A binder for this site on a bacterial response regulator faces a mixed surface: hydrophobic side chains lie beside charged residues and exposed loop backbone, and covering polar groups costs them their contact with water. All structures here are predicted, and all outcomes are computed from their interfaces rather than measured.

Target sequence: MKTILIISKLTKNVELMADFLQKQGYNTIKAYSYKDLDKILIDPHFDIAFLDIAGYDKNIWDYCKKLKLLNKPFYVLSSCNNPKIKEESLTRGAKGVIVKPIVIKEFLAIIQSLLR

Starting minibinder, 67 residues: NNLSPKEQRKIRQRIVGEGYQAEVRKLKRQLKKSKSKKEKKKIRQQIKDAVNGYLYLLQVIKHKNAQ

The two are predicted to dock like this:
């Protein structure tokens, strides 16, 4: 069973996303703070990640670099279509950027692509 | 207590949806009172995030009904 890390400050959104993914047959790990992330990344037990950057400071990009170094494929979620955010995400090792609102069919297809 | 699992899920989904809508109303009131461009920008982002969460919830409901 594959495990998906969800990184977000938006608690209601994280819980809804995790509940949906669990019903799709995935395990989920939730990280809200950098402290949560630090604990998870010491002994990473996930296959892929989704990072919603809303509410984090510039240090979030260092965590993107850590995910890349750990060979953990990840997508960034963004609230708007901002070329600067897309450029930063790809430079820091993201496989792509989803502009919210999340489209479920696209989301599931991206997960399957990342898990190859 | 005596509700089916399906009825319990429907009630939870409604409560979550009402929570998003209440959050948006609260944030819109805060935006109206805000004096700072920086704070206004932050509040507008929070509204967008709440609306996006609600739109995702609607998709979850539709996806389950189509299964």
């Amino acid at each position: 069973m594959k495990t998906i890390l969800i990184i977000s400050k938006l608690t209601k959104n994280v819980e809804l996303m995790a509940d949906f993914l669990q019903k799709q047959g995935y395990n989920t790990i939730k990280a809200y703070s950098y402290k949560d992330l630090d604990k998870i990344l010491i002994d990473p037990h996930f296959d892929i990640a989704f990072l919603d950057i809303a509410g984090y400071d510039k240090n979030i990009w260092d965590y993107c670099k850590k995910l890349k170094l750990l060979n953990k494929p990840f997508y960034v979620l963004s609230s708007c279509n901002n070329p600067k955010i897309k450029e930063e995400s790809l430079t820091r090792g993201a496989k792509g950027v989803i502009v919210k609102p999340i489209v479920i069919k696209e989301f599931l297809a991206i997960i399957q692509s990342l898990l190859r | 207590n005596n509700l089916s699992p399906k009825e319990q899920r429907k009630i939870r989904q409604r409560i979550v949806g009402e929570g998003y809508q209440a959050e948006v109303r609260k944030l819109k009131r805060q935006l109206k009172k805000s004096k700072s461009k920086k704070e206004k920008k932050k509040i507008r982002q929070q509204i967008k995030d709440a609306v996006n969460g609600y739109l995702y919830l609607l998709q979850v409901i539709k996806h389950k009904n189509a299964q």

## Trial 1: Y20W/Q59R

Binder Y20 lies against target K12 and hydrogen-bonds to N13, while binder Q59 hydrogen-bonds to the target backbone at I102 and I104. Y20W/Q59R is predicted to diminish binding. No reliable pose emerges; lost hydrogen bonds at either position may be responsible.

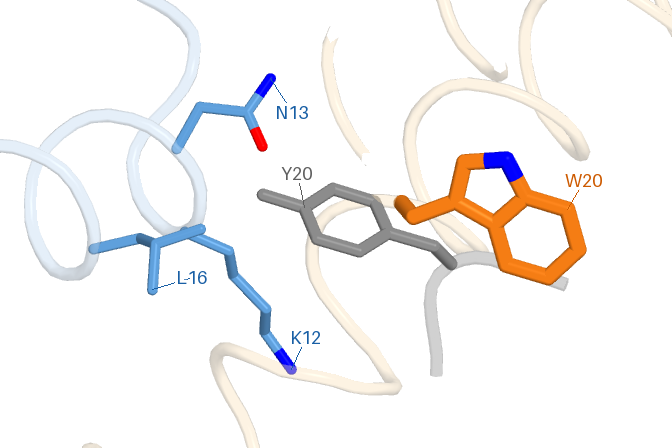
Y20W is shown near target K12, N13 and L16, with the old side chain gray, the new one orange and target residues blue. Each close-up shows one of several predicted models, with close polar atoms joined by dashes; the text counts only contacts that most of the models share.

## Trial 2: V16L

V16L lengthens a side chain in the binder's first helix that lacks a steady target contact. The variant is predicted to bind worse. Its placement is uncertain, and the contacts offer no explanation.

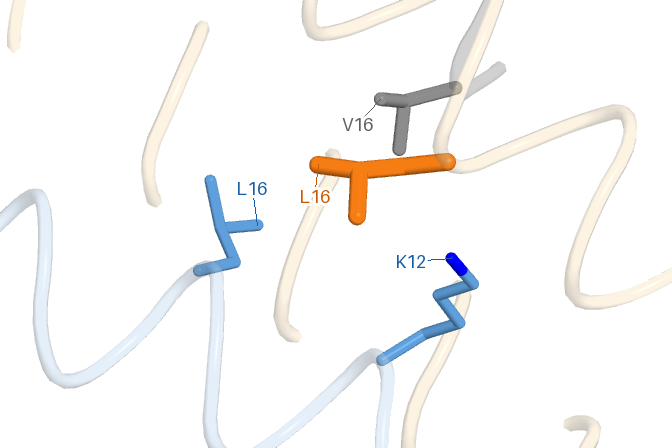
V16L is shown with target K12 and L16.

## Trial 3: D49N

D49, in the binder's second helix, touches target L10, hydrogen-bonds to S79 and forms a salt bridge with K100. D49N is predicted to destabilize the complex, leaving no dependable pose. Asparagine is similar in size but neutral, suggesting that the charge matters.

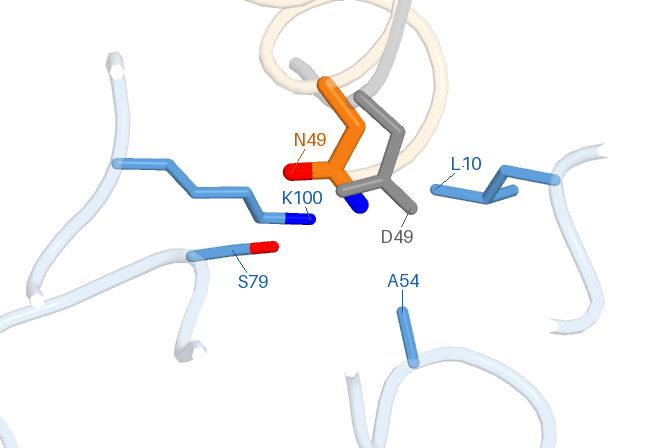
D49N is overlaid on the earlier pose near target L10, S79 and K100.

## Trial 4: K48L

Binder K48 rests against target S79 and hydrogen-bonds to its backbone. K48L lowers predicted binding, and the pose is unresolved. Leucine's inability to donate a side-chain hydrogen bond is a plausible cause.

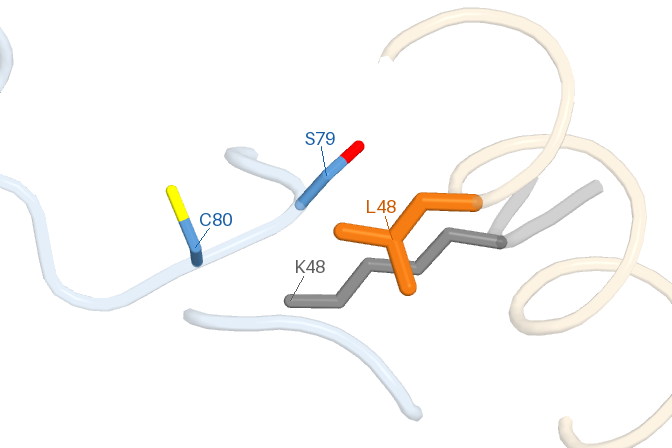
K48L appears beside target S79 and C80.

## Trial 5: H63T

H63, in the loop after the binder's second helix, covers target F20 and I104. H63T is predicted to diminish binding. The model cannot place this variant reliably, perhaps because threonine lacks the ring's reach.

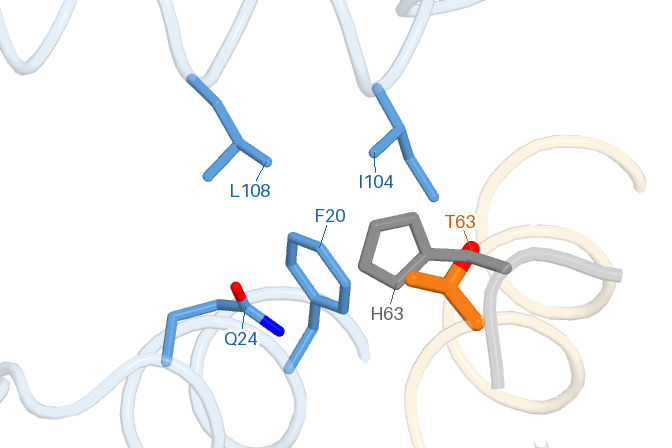
H63T is overlaid on the earlier pose near target F20 and I104.

## Trial 6: K48H/L57M

These substitutions alter the binder lysine that bonds to target S79 and the binder leucine that touches target L16. The pair is predicted to bind worse, with no clear pose. Histidine may fall short of S79, but methionine's effect cannot be separated.

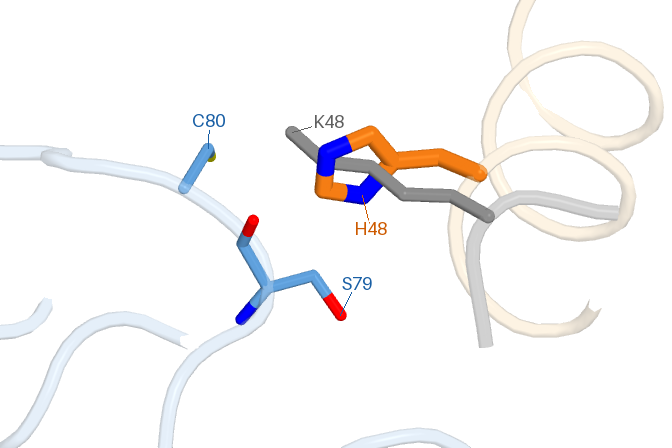
K48H is shown with target S79 and C80.

## Trial 7: N52E/H63E

Glutamate replaces binder N52, which contacts target K100 and P101, and binder H63, which contacts target F20 and I104. The combination is predicted to destabilize the complex. Its geometry is uncertain, though either new charge could be costly beside nonpolar surface.

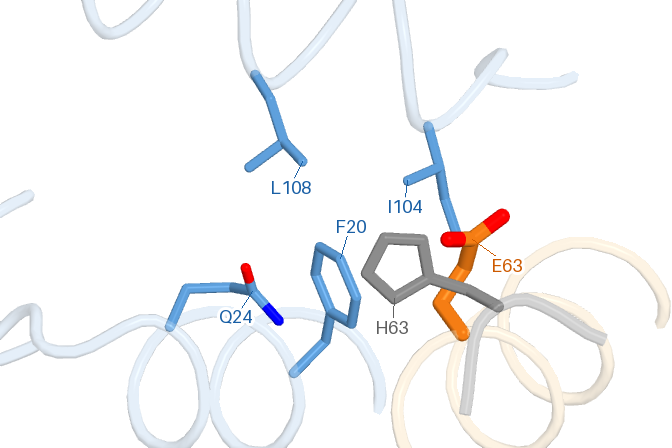
H63E is overlaid on the earlier pose near target F20, Q24 and I104.

## Trial 8: D49I

D49I puts a branched hydrocarbon where the binder's aspartate meets target L10, S79 and K100. Predicted binding falls, and no trustworthy pose results. As with asparagine, the missing salt bridge is a likely reason.

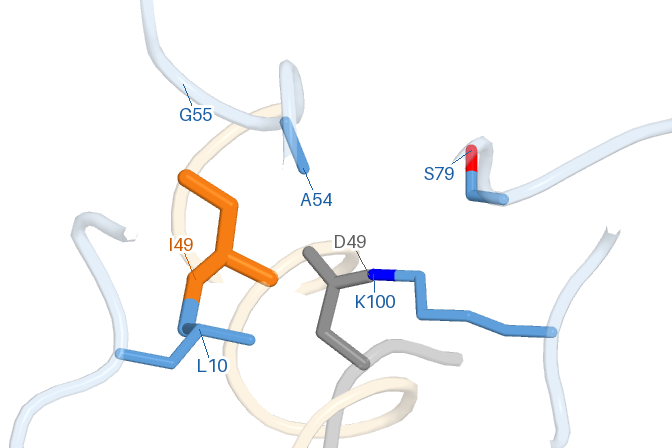
D49I appears among target L10, S79 and K100.

## Trial 9: V60A

V60A trims a second-helix side chain that touches target F20. This is predicted to diminish binding. The docking is ill defined; alanine may leave that hydrophobic surface poorly covered.

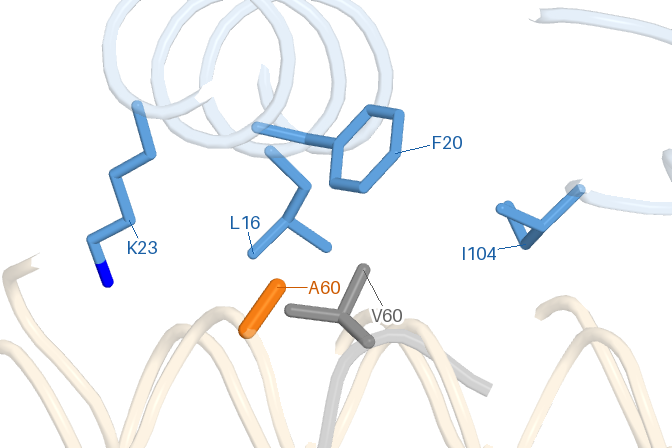
V60A is shown with target L16, F20 and I104.

## Trial 10: N52F

N52F exchanges the binder amide lying against target K100 and P101 for an aromatic ring. The variant is predicted to bind worse and has no settled pose. The ring may be too bulky beside this target loop.

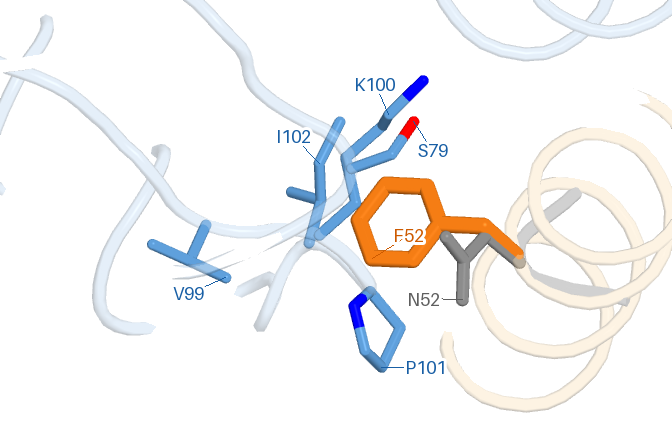
N52F is overlaid on the earlier pose near target K100, P101 and I102.

## Trial 11: Y56F

The starting design is still the current lead. Its Y56 sits among target L16, M17, I102 and I104, and Y56F removes only the hydroxyl. This is predicted to boost binding greatly, and the variant becomes the current lead.

F56 keeps those contacts and adds target F20. The likely explanation is that burying a hydroxyl in this nonpolar pocket strips away its water without supplying a replacement partner. Phenylalanine offers the same ring without that cost.

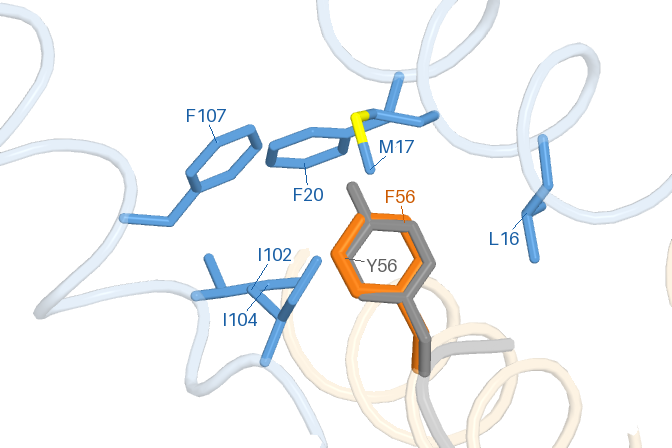
Y56F is shown among target L16, M17, F20, I102, I104 and F107.

## Trial 12: K48Y/G53N

K48Y changes the binder's link to target S79, while G53N adds a side chain where glycine grazes target N13 and L16. Together they are predicted to destabilize the complex severely. No credible pose remains; a disrupted hydrogen bond, crowding at position 53 or both could contribute.

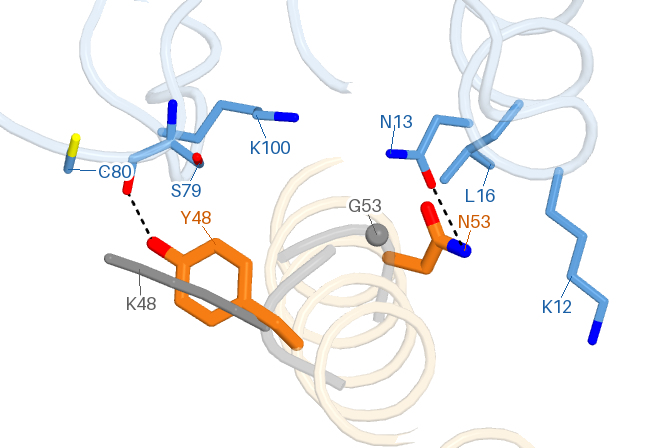
K48Y/G53N is shown with target N13, L16 and S79.

## Trial 13: E18K/K62E

These substitutions reverse two binder charges, neither in steady contact with the target. Predicted binding is essentially unchanged, and the pair is not kept. Neither new residue engages the target, which probably explains the result, although binder R12 now lies near the like charge of target K23.

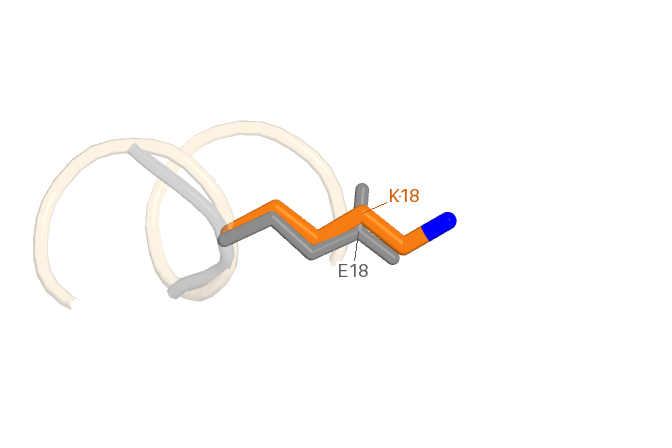
E18K is shown with no target residue close enough to draw.

## Trial 14: A50E

A50E places an acid at a second-helix position with no consistent target contact. The complex is predicted to be about as stable as before, so the current lead stands. E50 forms a salt bridge with target K12, but binder D49 loses its backbone hydrogen bond to target N13, and binder F56 loses contact with target F20. These changes may offset one another.

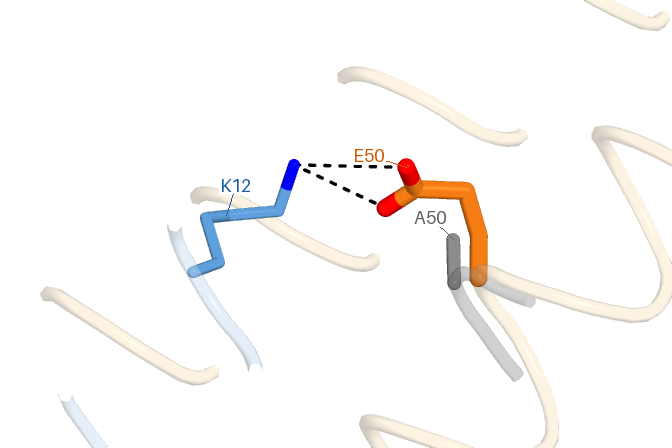
A50E appears beside target K12.

## Trial 15: V60F

V60F enlarges a binder residue that now touches target F20 and I104. The variant is predicted to bind far worse and cannot be positioned with confidence. Taken with V60A, this suggests a space suited to a medium-sized side chain.

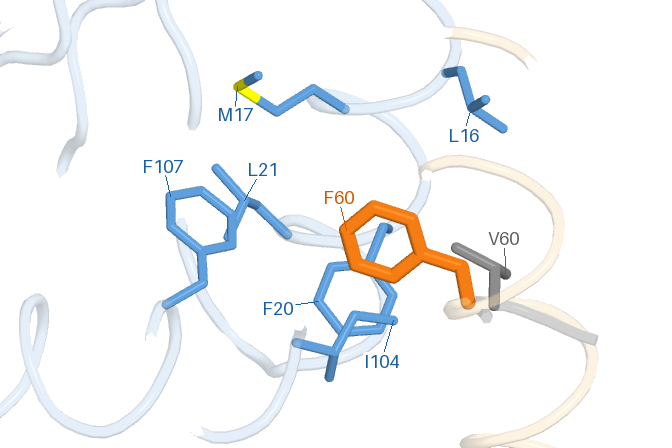
V60F is overlaid on the earlier pose near target L16, F20 and I104.

## Trial 16: Q59L

Q59L removes the binder amide that hydrogen-bonds to the backbone of target I102 and I104. It is predicted to diminish binding sharply, leaving the pose undetermined. Leucine cannot make these bonds, and arginine, tried earlier alongside Y20W, lacks glutamine's combination of donor and acceptor, so the amide probably matters.

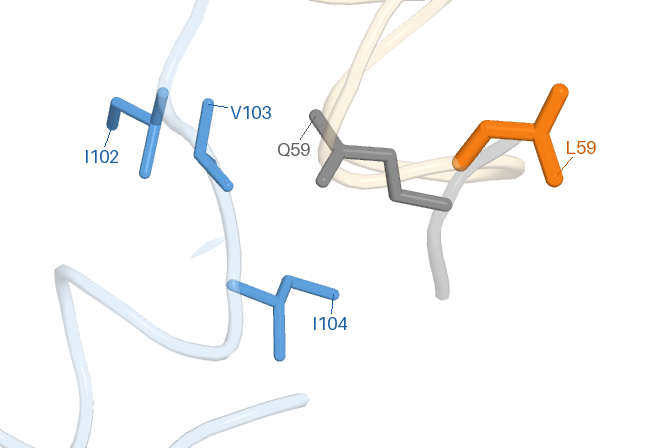
Q59L is overlaid on the earlier pose near target I102, V103 and I104.

## Trial 17: Q13L/A50E

Here A50E is combined with Q13L in the binder's first helix; neither original residue contacts the target steadily. The pair is predicted to stabilize the complex, and both substitutions join Y56F in the current lead.

E50 again pairs with target K12, and L13 brushes target L16 and D19. Binder R9 gains a salt bridge with target D19 and contact with K23, although binder Y20, K48 and D49 give up some interactions. Since A50E alone is neutral, Q13L appears to make the difference, perhaps by settling the first helix. Whether it needs E50 is untested.

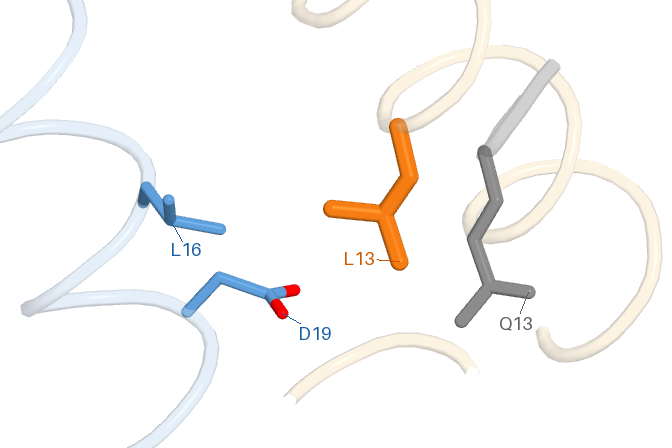
Q13L is shown with target L16 and D19.

## Trial 18: V16L

V16L is now applied to the current lead, whose V16 lightly touches target K12 and E15. It is predicted to boost binding and is carried forward.

The new leucine rests against target K12 and L16. Binder Y20 also gains a hydrogen bond to the target K12 backbone and regains contact with target L16. The same substitution is unfavorable in trial 2, so the intervening changes may position the helix where the extra reach is useful.

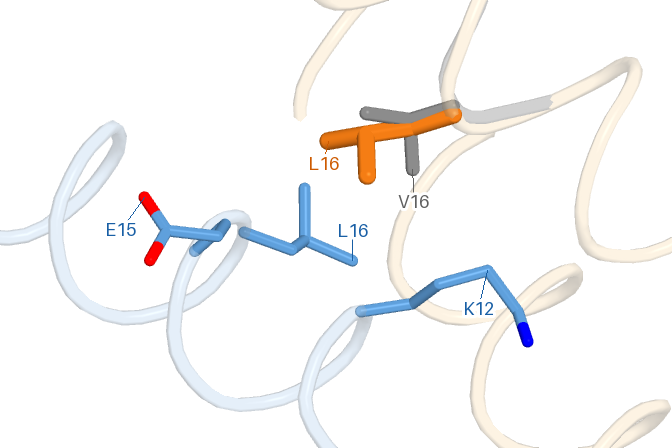
V16L appears near target K12, E15 and L16.

## Trial 19: G53L

G53L adds a hydrophobic side chain where the binder only skims target N13 and L16. The variant is predicted to bind far worse and is not kept. L53 contacts target K12, N13 and L16, but binder R9 loses its interactions with target D19 and K23. Added bulk here may wedge the partners apart, which would also fit the variant containing G53N.

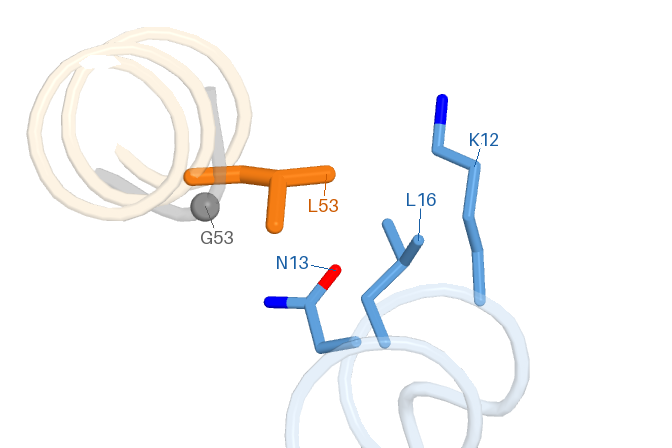
G53L is shown with target K12, N13 and L16.

## What the predictions favor

The highest-ranked design carries Q13L/V16L/A50E/Y56F and is predicted to bind far better than the start, with a confidently modelled interface.

Its sequence: NNLSPKEQRKIRLRILGEGYQAEVRKLKRQLKKSKSKKEKKKIRQQIKDEVNGYLFLLQVIKHKNAQ

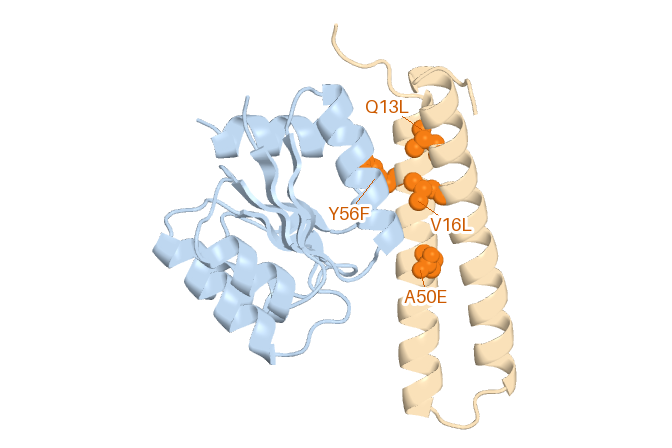
The whole final complex is shown with the target pale blue, the binder pale orange and side chains that differ from the start as orange spheres.

The predictions favor a closely fitted nonpolar center: phenylalanine rather than tyrosine at binder position 56, among target L16, F20, I102, I104 and F107. Nearby, they prefer a medium-sized valine at 60, histidine at 63 and glycine at 53.

Around this center, they favor specific polar partners. Binder Q59 bonds to the target backbone at I102 and I104, binder K48 to that of S79, and the acidic binder D49 pairs with target K100. Binder Y20 bonds to target K12 and N13, though it is never varied alone. Leucines at binder positions 13 and 16 help in combination with the other retained substitutions, while binder R9 and R12 pair with target D19, and binder E50 with target K12.

The predictions disfavor bulky replacements at binder positions 52, 53 and 60, shrinking position 60, neutralizing D49, and nonpolar side chains at 48 or 59.